Substitutions in a Minibinder Against ATP Synthase Subunit Epsilon

The target is ATP synthase F1 subunit epsilon from a Chloroflexota bacterium.

Target sequence: MALSVNIVTAEKSILELSDVQKIVVPASDGQITILPSHTALMTSLDAGELTLYGPDGAQSVTLAGGFLQVVHDEVNVLADVQQESEVSE

Starting binder sequence: QRRYVSRRDIRYADLFLPTVKETLRRKLGREDLQLRLEVKEEGDKIFLIVRMEEGDEVIEKTKEFASKDVNSKKFREVFAEALSEIFFLLVQ

Co-folded model of the target and the binder:
């Protein structure tokens, strides 16, 4: 059993992985862990670390926010990864 | 020109709708489903409206919050809530 995870920003895809064992995300209501066979979920993400545990070990993405959806072991994340440098307009 | 809701927040919410639509198409066979976001700022209130259309079926969820309470976190939370309510009706 494994998750399929896709992480994109407004501009590009950051990450596409299969065989992910779990993903830990900073959801709006606190940190949550998503494992295979998780029920359908949709939530906003807070600033913090998104960590996934895949076939090549753990990886993290630093978020300024975003959205997450999980359905039938597919996790889709729209990540806001930009920070202070976005002041230009 | 003045906006209480950040342009970036609206942009990110709009960009998430295609992801949800594609998941509904691939995982649940919902081929003709459309999702739309509308944000109305009237007086001291903000109305966040998420609308789903599929053939003759229409589901619309409206959330209201005070303009003084708006920030990126609140907007994104309220949007995700509205969208989730529609999503649960569809995946039942």
């Amino acid at each position: 059993m494994a998750l399929s995870v896709n992480i994109v920003t407004a501009e590009k895809s950051i990450l596409e992985l299969s065989d992910v064992q779990k993903i830990v995300v900073p959801a709006s209501d606190g940190q949550i862990t998503i494992l295979p066979s998780h029920t359908a979920l949709m939530t906003s993400l807070d600033a913090g670390e998104l960590t996934l545990y895949g076939p090549d070990g753990a990886q993290s993405v630093t978020l300024a926010g975003g959205f997450l959806q999980v359905v039938h072991d597919e996790v889709n994340v729209l990540a806001d990864v930009q920070q202070e440098s976005e002041v230009s307009e | 020109q003045r906006r209480y809701v950040s342009r970036r927040d609206i942009r990110y919410a709009d960009l998430f709708l295609p992801t949800v639509k594609e998941t509904l198409r691939r995982k649940l066979g919902r081929e003709d489903l459309q999702l739309r976001l509308e944000v109305k700022e009237e007086g001291d209130k903000i109305f966040l409206i998420v609308r789903m259309e599929e053939g003759d079926e229409v589901i619309e969820k409206t959330k209201e919050f005070a303009s003084k309470d708006v920030n990126s976190k609140k907007f994104r939370e309220v949007f995700a809530e509205a969208l989730s309510e529609i999503f649960f009706l569809l995946v039942q």

All structures and binding effects described here are computational predictions, not measurements.

What does R2F+E77K do to the starting binder's predicted affinity? It raises it. In the binder's second helix, Glu77 rests against target Ser28. Lys77 keeps that contact and adds a salt bridge to target Asp29, although binder Lys73 loses a hydrogen bond to the Ser28 backbone. Position 2, in a loop, has no steady contact either way, so the charge reversal is the likelier cause. This variant becomes the parent, the best design so far, on which the next round builds.

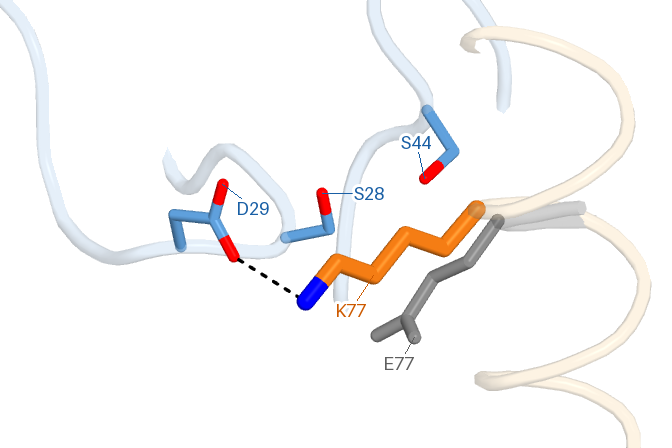
E77K beside target Ser28, Asp29 and Ser44, with the old side chain gray, the new one orange and target residues blue. Here and below, any dashes link polar atoms that lie close in one sampled model; the discussion ignores those that don't recur across predictions.

Does predicted binding rise after D56G+L83F? No, it falls sharply, and the parent stays. Loop position 56 remains out of steady contact, while Phe83, in the second helix, meets target Met42 just as leucine does. The ring may be too bulky there, but the contacts do not settle the cause.

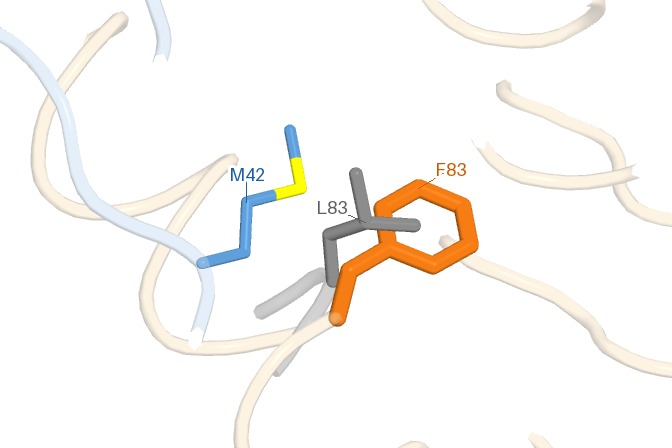
L83F beside target Met42.

Would Y12K+R76Y be worth keeping? No, modelled binding declines greatly. Tyr12, in the binder's first helix, lies against target Ala10, Leu78 and Asp80; lysine trades all that for a salt bridge to Asp80. In the second helix, Tyr76 retains arginine's contact with target Phe67 but loses its bridge to Asp80. Moving the positive charge apparently cannot make up for the lost packing.

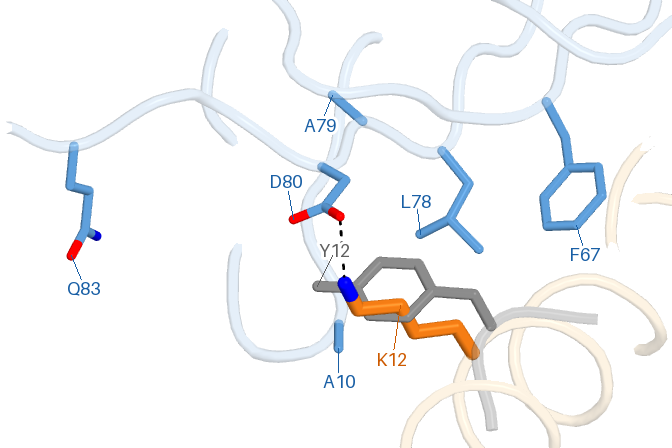
Y12K with target Ala10, Phe67, Leu78, Ala79, Asp80 and Gln83.

Is a colleague right that V20L+K77H binds more poorly than the parent? Yes, it is predicted to be much weaker. Leu20, in the first helix, keeps valine's contact with target Met42 and also reaches Gln69. His77 hydrogen-bonds to target Ser28 but gives up the Asp29 salt bridge. Losing that charge pair is a plausible cost, though leucine could also crowd the interface.

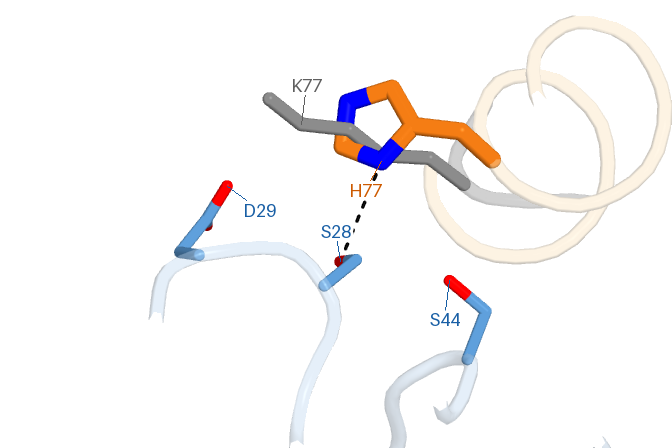
K77H with target Ser28, Asp29 and Ser44.

What does V20A+L83I do to computed affinity? It lowers it substantially. Ala20 makes a backbone hydrogen bond with target Gln69 but no longer reaches Met42, which Ile83 still touches. A shorter side chain and a differently branched one may together cover the greasy methionine less well.

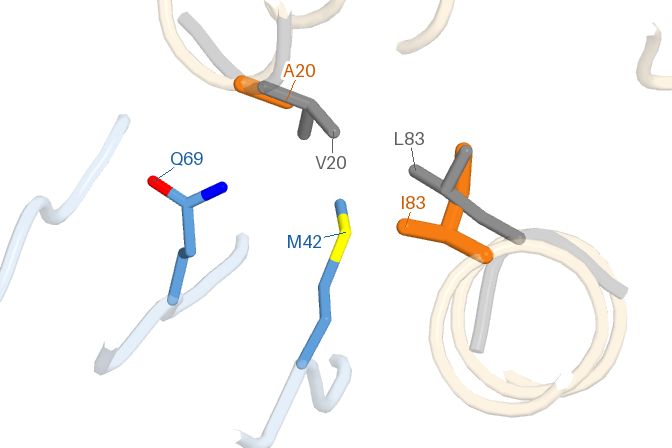
V20A and L83I with target Met42 and Gln69.

Does binding rise with F16W+R76W? No, the prediction is far worse, with no reliable bound structure. In the parent, Phe16 of the first helix lies across target Phe67, Leu68, Gln69 and Leu78, while Arg76 touches Phe67 and pairs with Asp80. The tryptophans may be too large for this shared surface, and the arginine's charge is gone too.

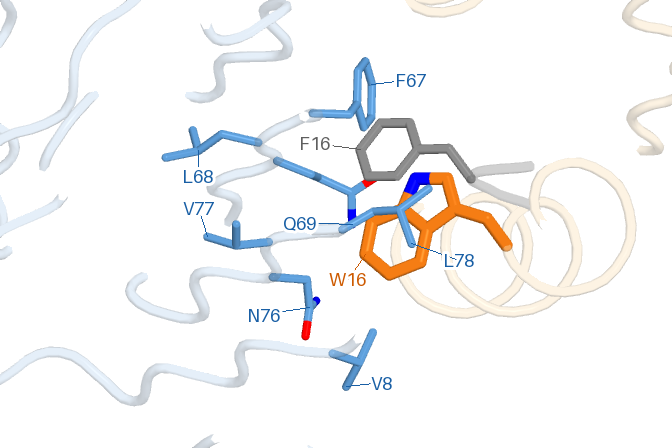
F16W with target Val8, Phe67, Leu68, Gln69, Asn76, Val77 and Leu78.

If R8H+V20D were adopted, would it help binding? No, predicted binding drops steeply, and the binder cannot be placed with confidence. The parent's Arg8, in the first helix, pairs with target Asp80, a role that mostly neutral histidine fills poorly. Asp20 would put a charge where valine meets target Met42. Either change could be costly.

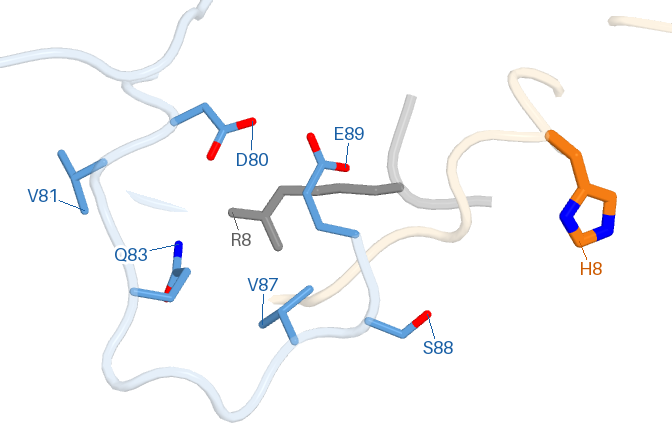
R8H, with the variant laid onto the parent's pose, near target Asp80, Val81, Gln83, Val87, Ser88 and Glu89.

Is it true that F16Y+K73L binds less well than the parent? Yes, it is expected to bind far less well, and its placement is uncertain. Tyrosine would bring a hydroxyl to the largely nonpolar patch around target Phe67 and Leu78. Leucine, in the second helix, cannot reproduce Lys73's salt bridge to target Asp46.

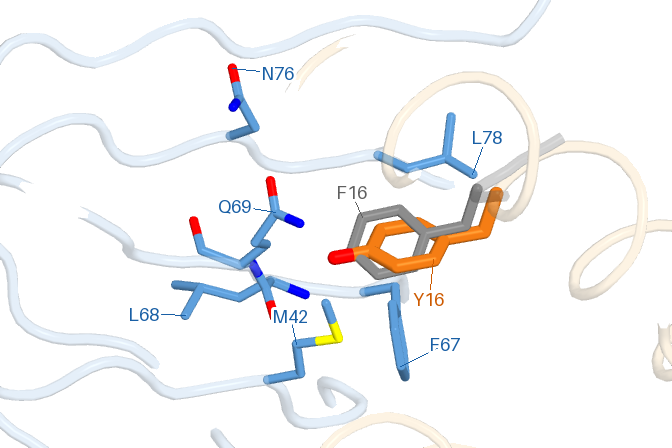
F16Y with target Met42, Phe67, Leu68, Gln69, Asn76 and Leu78.

How does F16Y+F79Y affect predicted affinity? It lowers it greatly, leaving no dependable model of the complex. The parent's Phe16 and Phe79 meet target Phe67 from separate helices, and burying hydroxyls there without partners would be expensive. F16Y has now fared badly with different companions, which casts suspicion on it without isolating it.

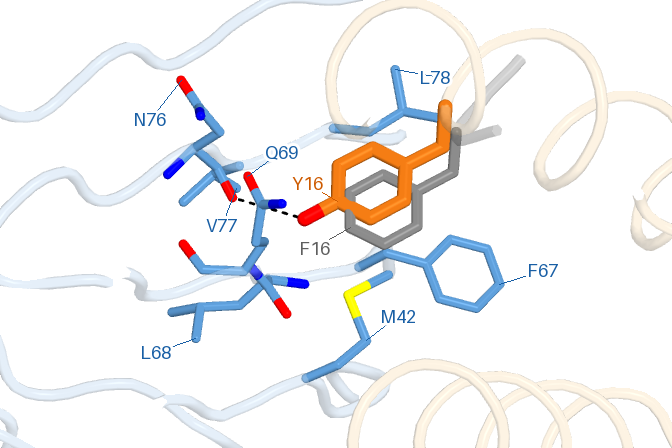
F16Y with target Met42, Phe67, Leu68, Gln69, Asn76, Val77 and Leu78.

Does modelled binding increase after R76M+S84H? No, it decreases a great deal. Met76 still touches target Phe67 but cannot pair with Asp80. His84, in the second helix, preserves serine's hydrogen bond to the target's Met42 backbone and adds packing against Leu41 and Met42. Binder Tyr12 also gains hydrogen bonds to the target backbone. The lost salt bridge may outweigh these additions.

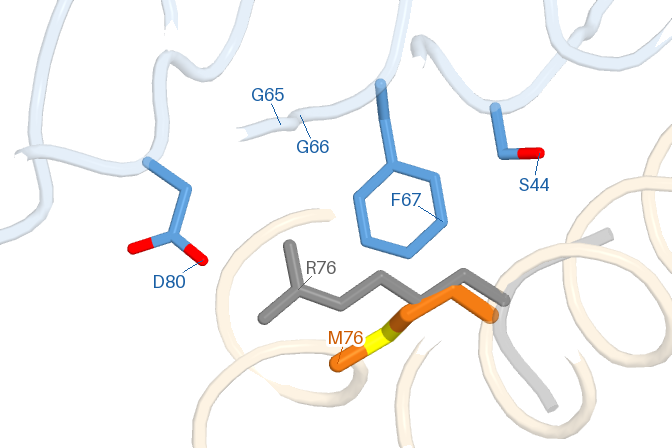
R76M with target Ser44, Gly65, Gly66, Phe67 and Asp80.

Is Y12E+L15I worth adopting? No, computed binding is much poorer, and no trustworthy arrangement emerges. Glutamate would replace the ring lying on target Ala10, Leu78 and Asp80 with a charge that repels Asp80. Leu15, in the first helix, also touches Ala10, and isoleucine may fit there differently.

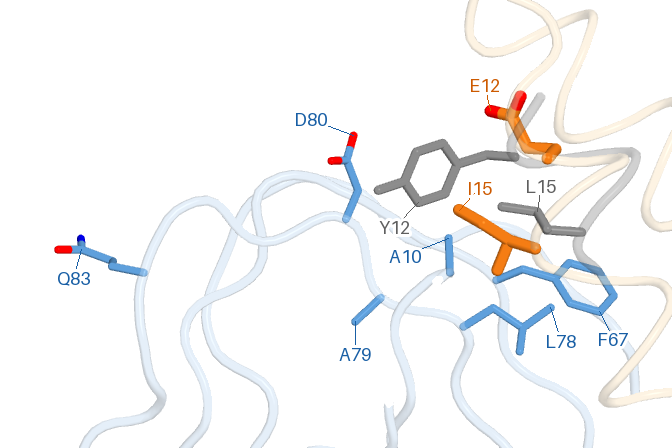
Y12E and L15I with target Ala10, Phe67, Leu78, Ala79, Asp80 and Gln83.

A colleague expects L15F+F16M to trail the parent; does it? Yes, by a wide predicted margin, with the binding position left unresolved. The pair puts a ring where leucine meets target Ala10 and a flexible chain where phenylalanine spans target Phe67 and Leu78. Both remain hydrophobic, which suggests that shape matters here as well as greasiness.

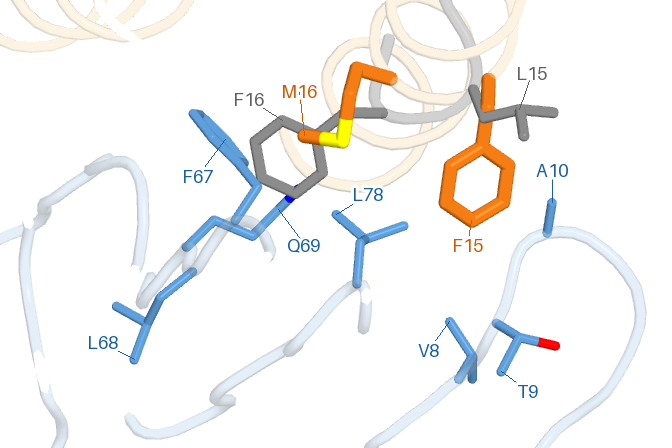
F16M and L15F with target Val8, Thr9, Ala10, Phe67, Leu68, Gln69 and Leu78.

What does T23A+K77Y do to expected affinity? It reduces it severely, and the modelled complex is unreliable. The parent's Thr23, in the first helix, hydrogen-bonds to target Gln69 and nestles against Val71. Alanine lacks the hydroxyl for that bond, and Tyr77 lacks the charge to pair with target Asp29, so either loss may contribute.

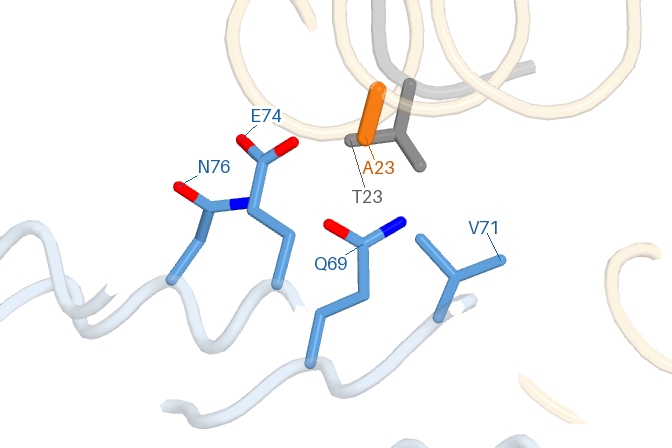
T23A with target Gln69, Val71, Glu74 and Asn76.

Does binding strengthen with K73P+F87L? No, it is predicted to weaken greatly, without a credible docked structure. Proline removes the lysine that pairs with target Asp46 and may distort the second helix. Farther along that helix, leucine offers less surface than Phe87, which covers target Ala40, Met42 and Val71.

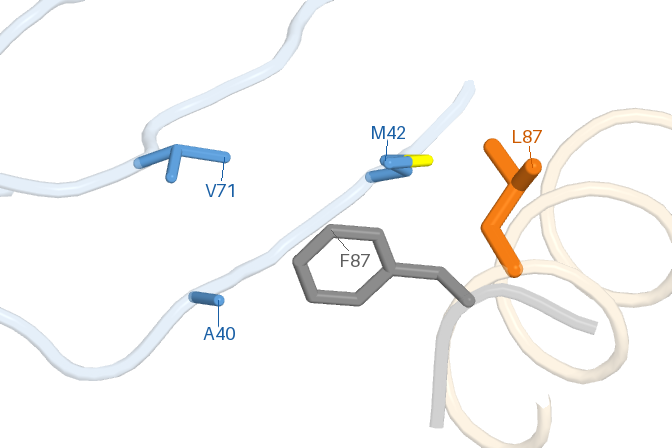
F87L, with the variant laid onto the parent's pose, near target Ala40, Met42 and Val71.

Would K77N+S84P be useful to keep? No, modelled binding falls far below the parent's, and where the binder sits is unclear. Asparagine cannot form a salt bridge with target Asp29. Proline replaces the serine that hydrogen-bonds to the target's Met42 backbone, and it could kink the second helix.

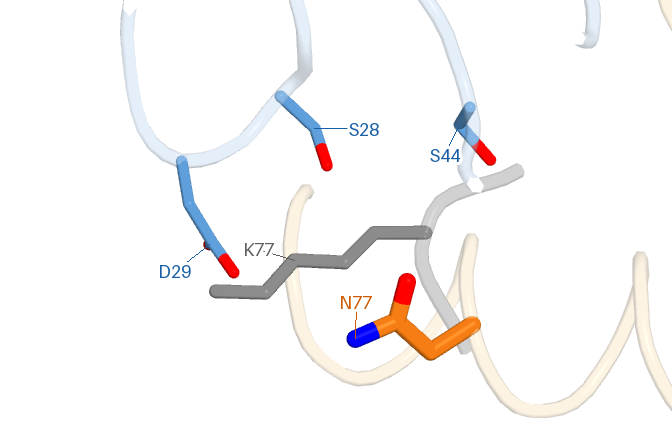
K77N with target Ser28, Asp29 and Ser44.

Is it fair to think S6T+F79L binds more poorly than the parent? Yes, the computed loss is large. Loop position 6 makes no steady contact before or after. Leu79 still reaches target Phe67, and binder Tyr12 now touches it too, while binder Arg11 loses a salt bridge to target Glu11. Ring-to-ring packing at 79 may matter, though the contacts alone leave the size of the drop unexplained.

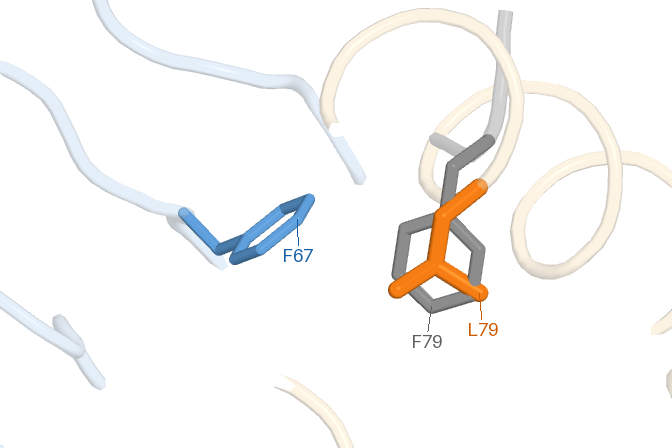
F79L beside target Phe67.

What effect does T19I+F87Y have on predicted affinity? It raises it, and this variant becomes the parent. In the first helix, Thr19 touches target Asn76; isoleucine keeps that contact and extends to Leu78. Tyr87 stays against target Ala40 and Met42 but no longer meets Val71. Better hydrophobic coverage of Leu78 is a reasonable explanation, although neither substitution is tested alone.

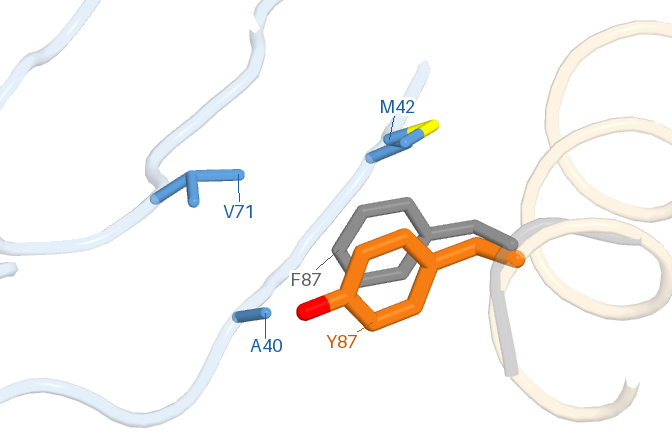
F87Y with target Ala40, Met42 and Val71.

Does modelled binding rise after Q1S+Y12E? No, it falls a long way below the new parent's. Position 1, in a loop, has no steady contact with either side chain. Glu12 loses tyrosine's contact with target Leu78 and sits close to the like charge of Asp80. Repulsion and lost packing probably account for this, consistent with the earlier Y12E variant.

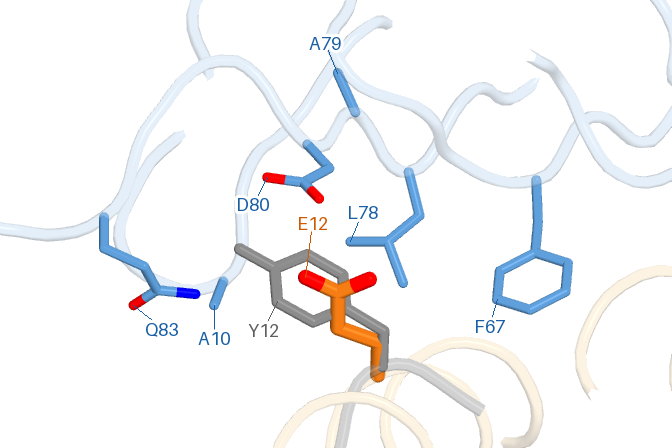
Y12E with target Ala10, Phe67, Leu78, Ala79, Asp80 and Gln83.

If V20W+R76I were adopted, would binding benefit? No, it is predicted to suffer badly, with no well-defined complex, so the parent stays. Tryptophan is probably too large for valine's place against target Met42, and isoleucine cannot maintain Arg76's salt bridge to target Asp80.

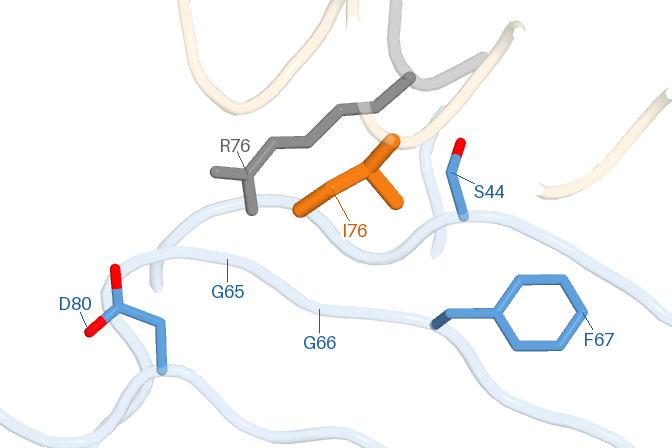
R76I with target Ser44, Gly65, Gly66, Phe67 and Asp80.

The best design overall carries R2F+T19I+E77K+F87Y. It is predicted to bind far better than the starting binder, and its interface is modelled with confidence.

Final binder sequence: QFRYVSRRDIRYADLFLPIVKETLRRKLGREDLQLRLEVKEEGDKIFLIVRMEEGDEVIEKTKEFASKDVNSKKFRKVFAEALSEIYFLLVQ

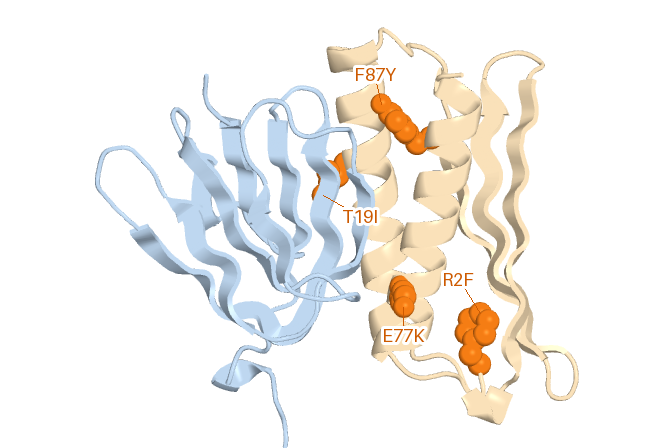
The whole final complex, with the target pale blue, the binder pale orange and side chains that differ from the start as orange spheres.

Against this target, the predictions favor a closely fitted hydrophobic center. Binder Phe16 and Phe79 present plain aromatic rings to target Phe67, while Tyr12, Phe16 and Ile19 cover target Leu78, and Leu15 meets target Ala10. Around target Met42, the favored binder residues are modestly sized Val20 and Leu83, an aromatic ring at 87, and Ser84 bonding to the backbone. Binder Thr23 supplies a small polar group for target Gln69 and Asn76.

Around that center, the predictions favor positive side chains facing the target's acids: binder Arg8 and Arg76 at Asp80, Lys73 at Asp46, Lys77 at Asp29, and Arg26 and Lys27, which are never varied, at Glu74. They disfavor removing the tested charges, placing acids at binder positions 12 or 20, resizing the side chains at 16, 20, 79 or 83, adding hydroxyls to the rings that face target Phe67, and putting proline in the second helix. Since every round changes two residues, these preferences are inferences from paired substitutions.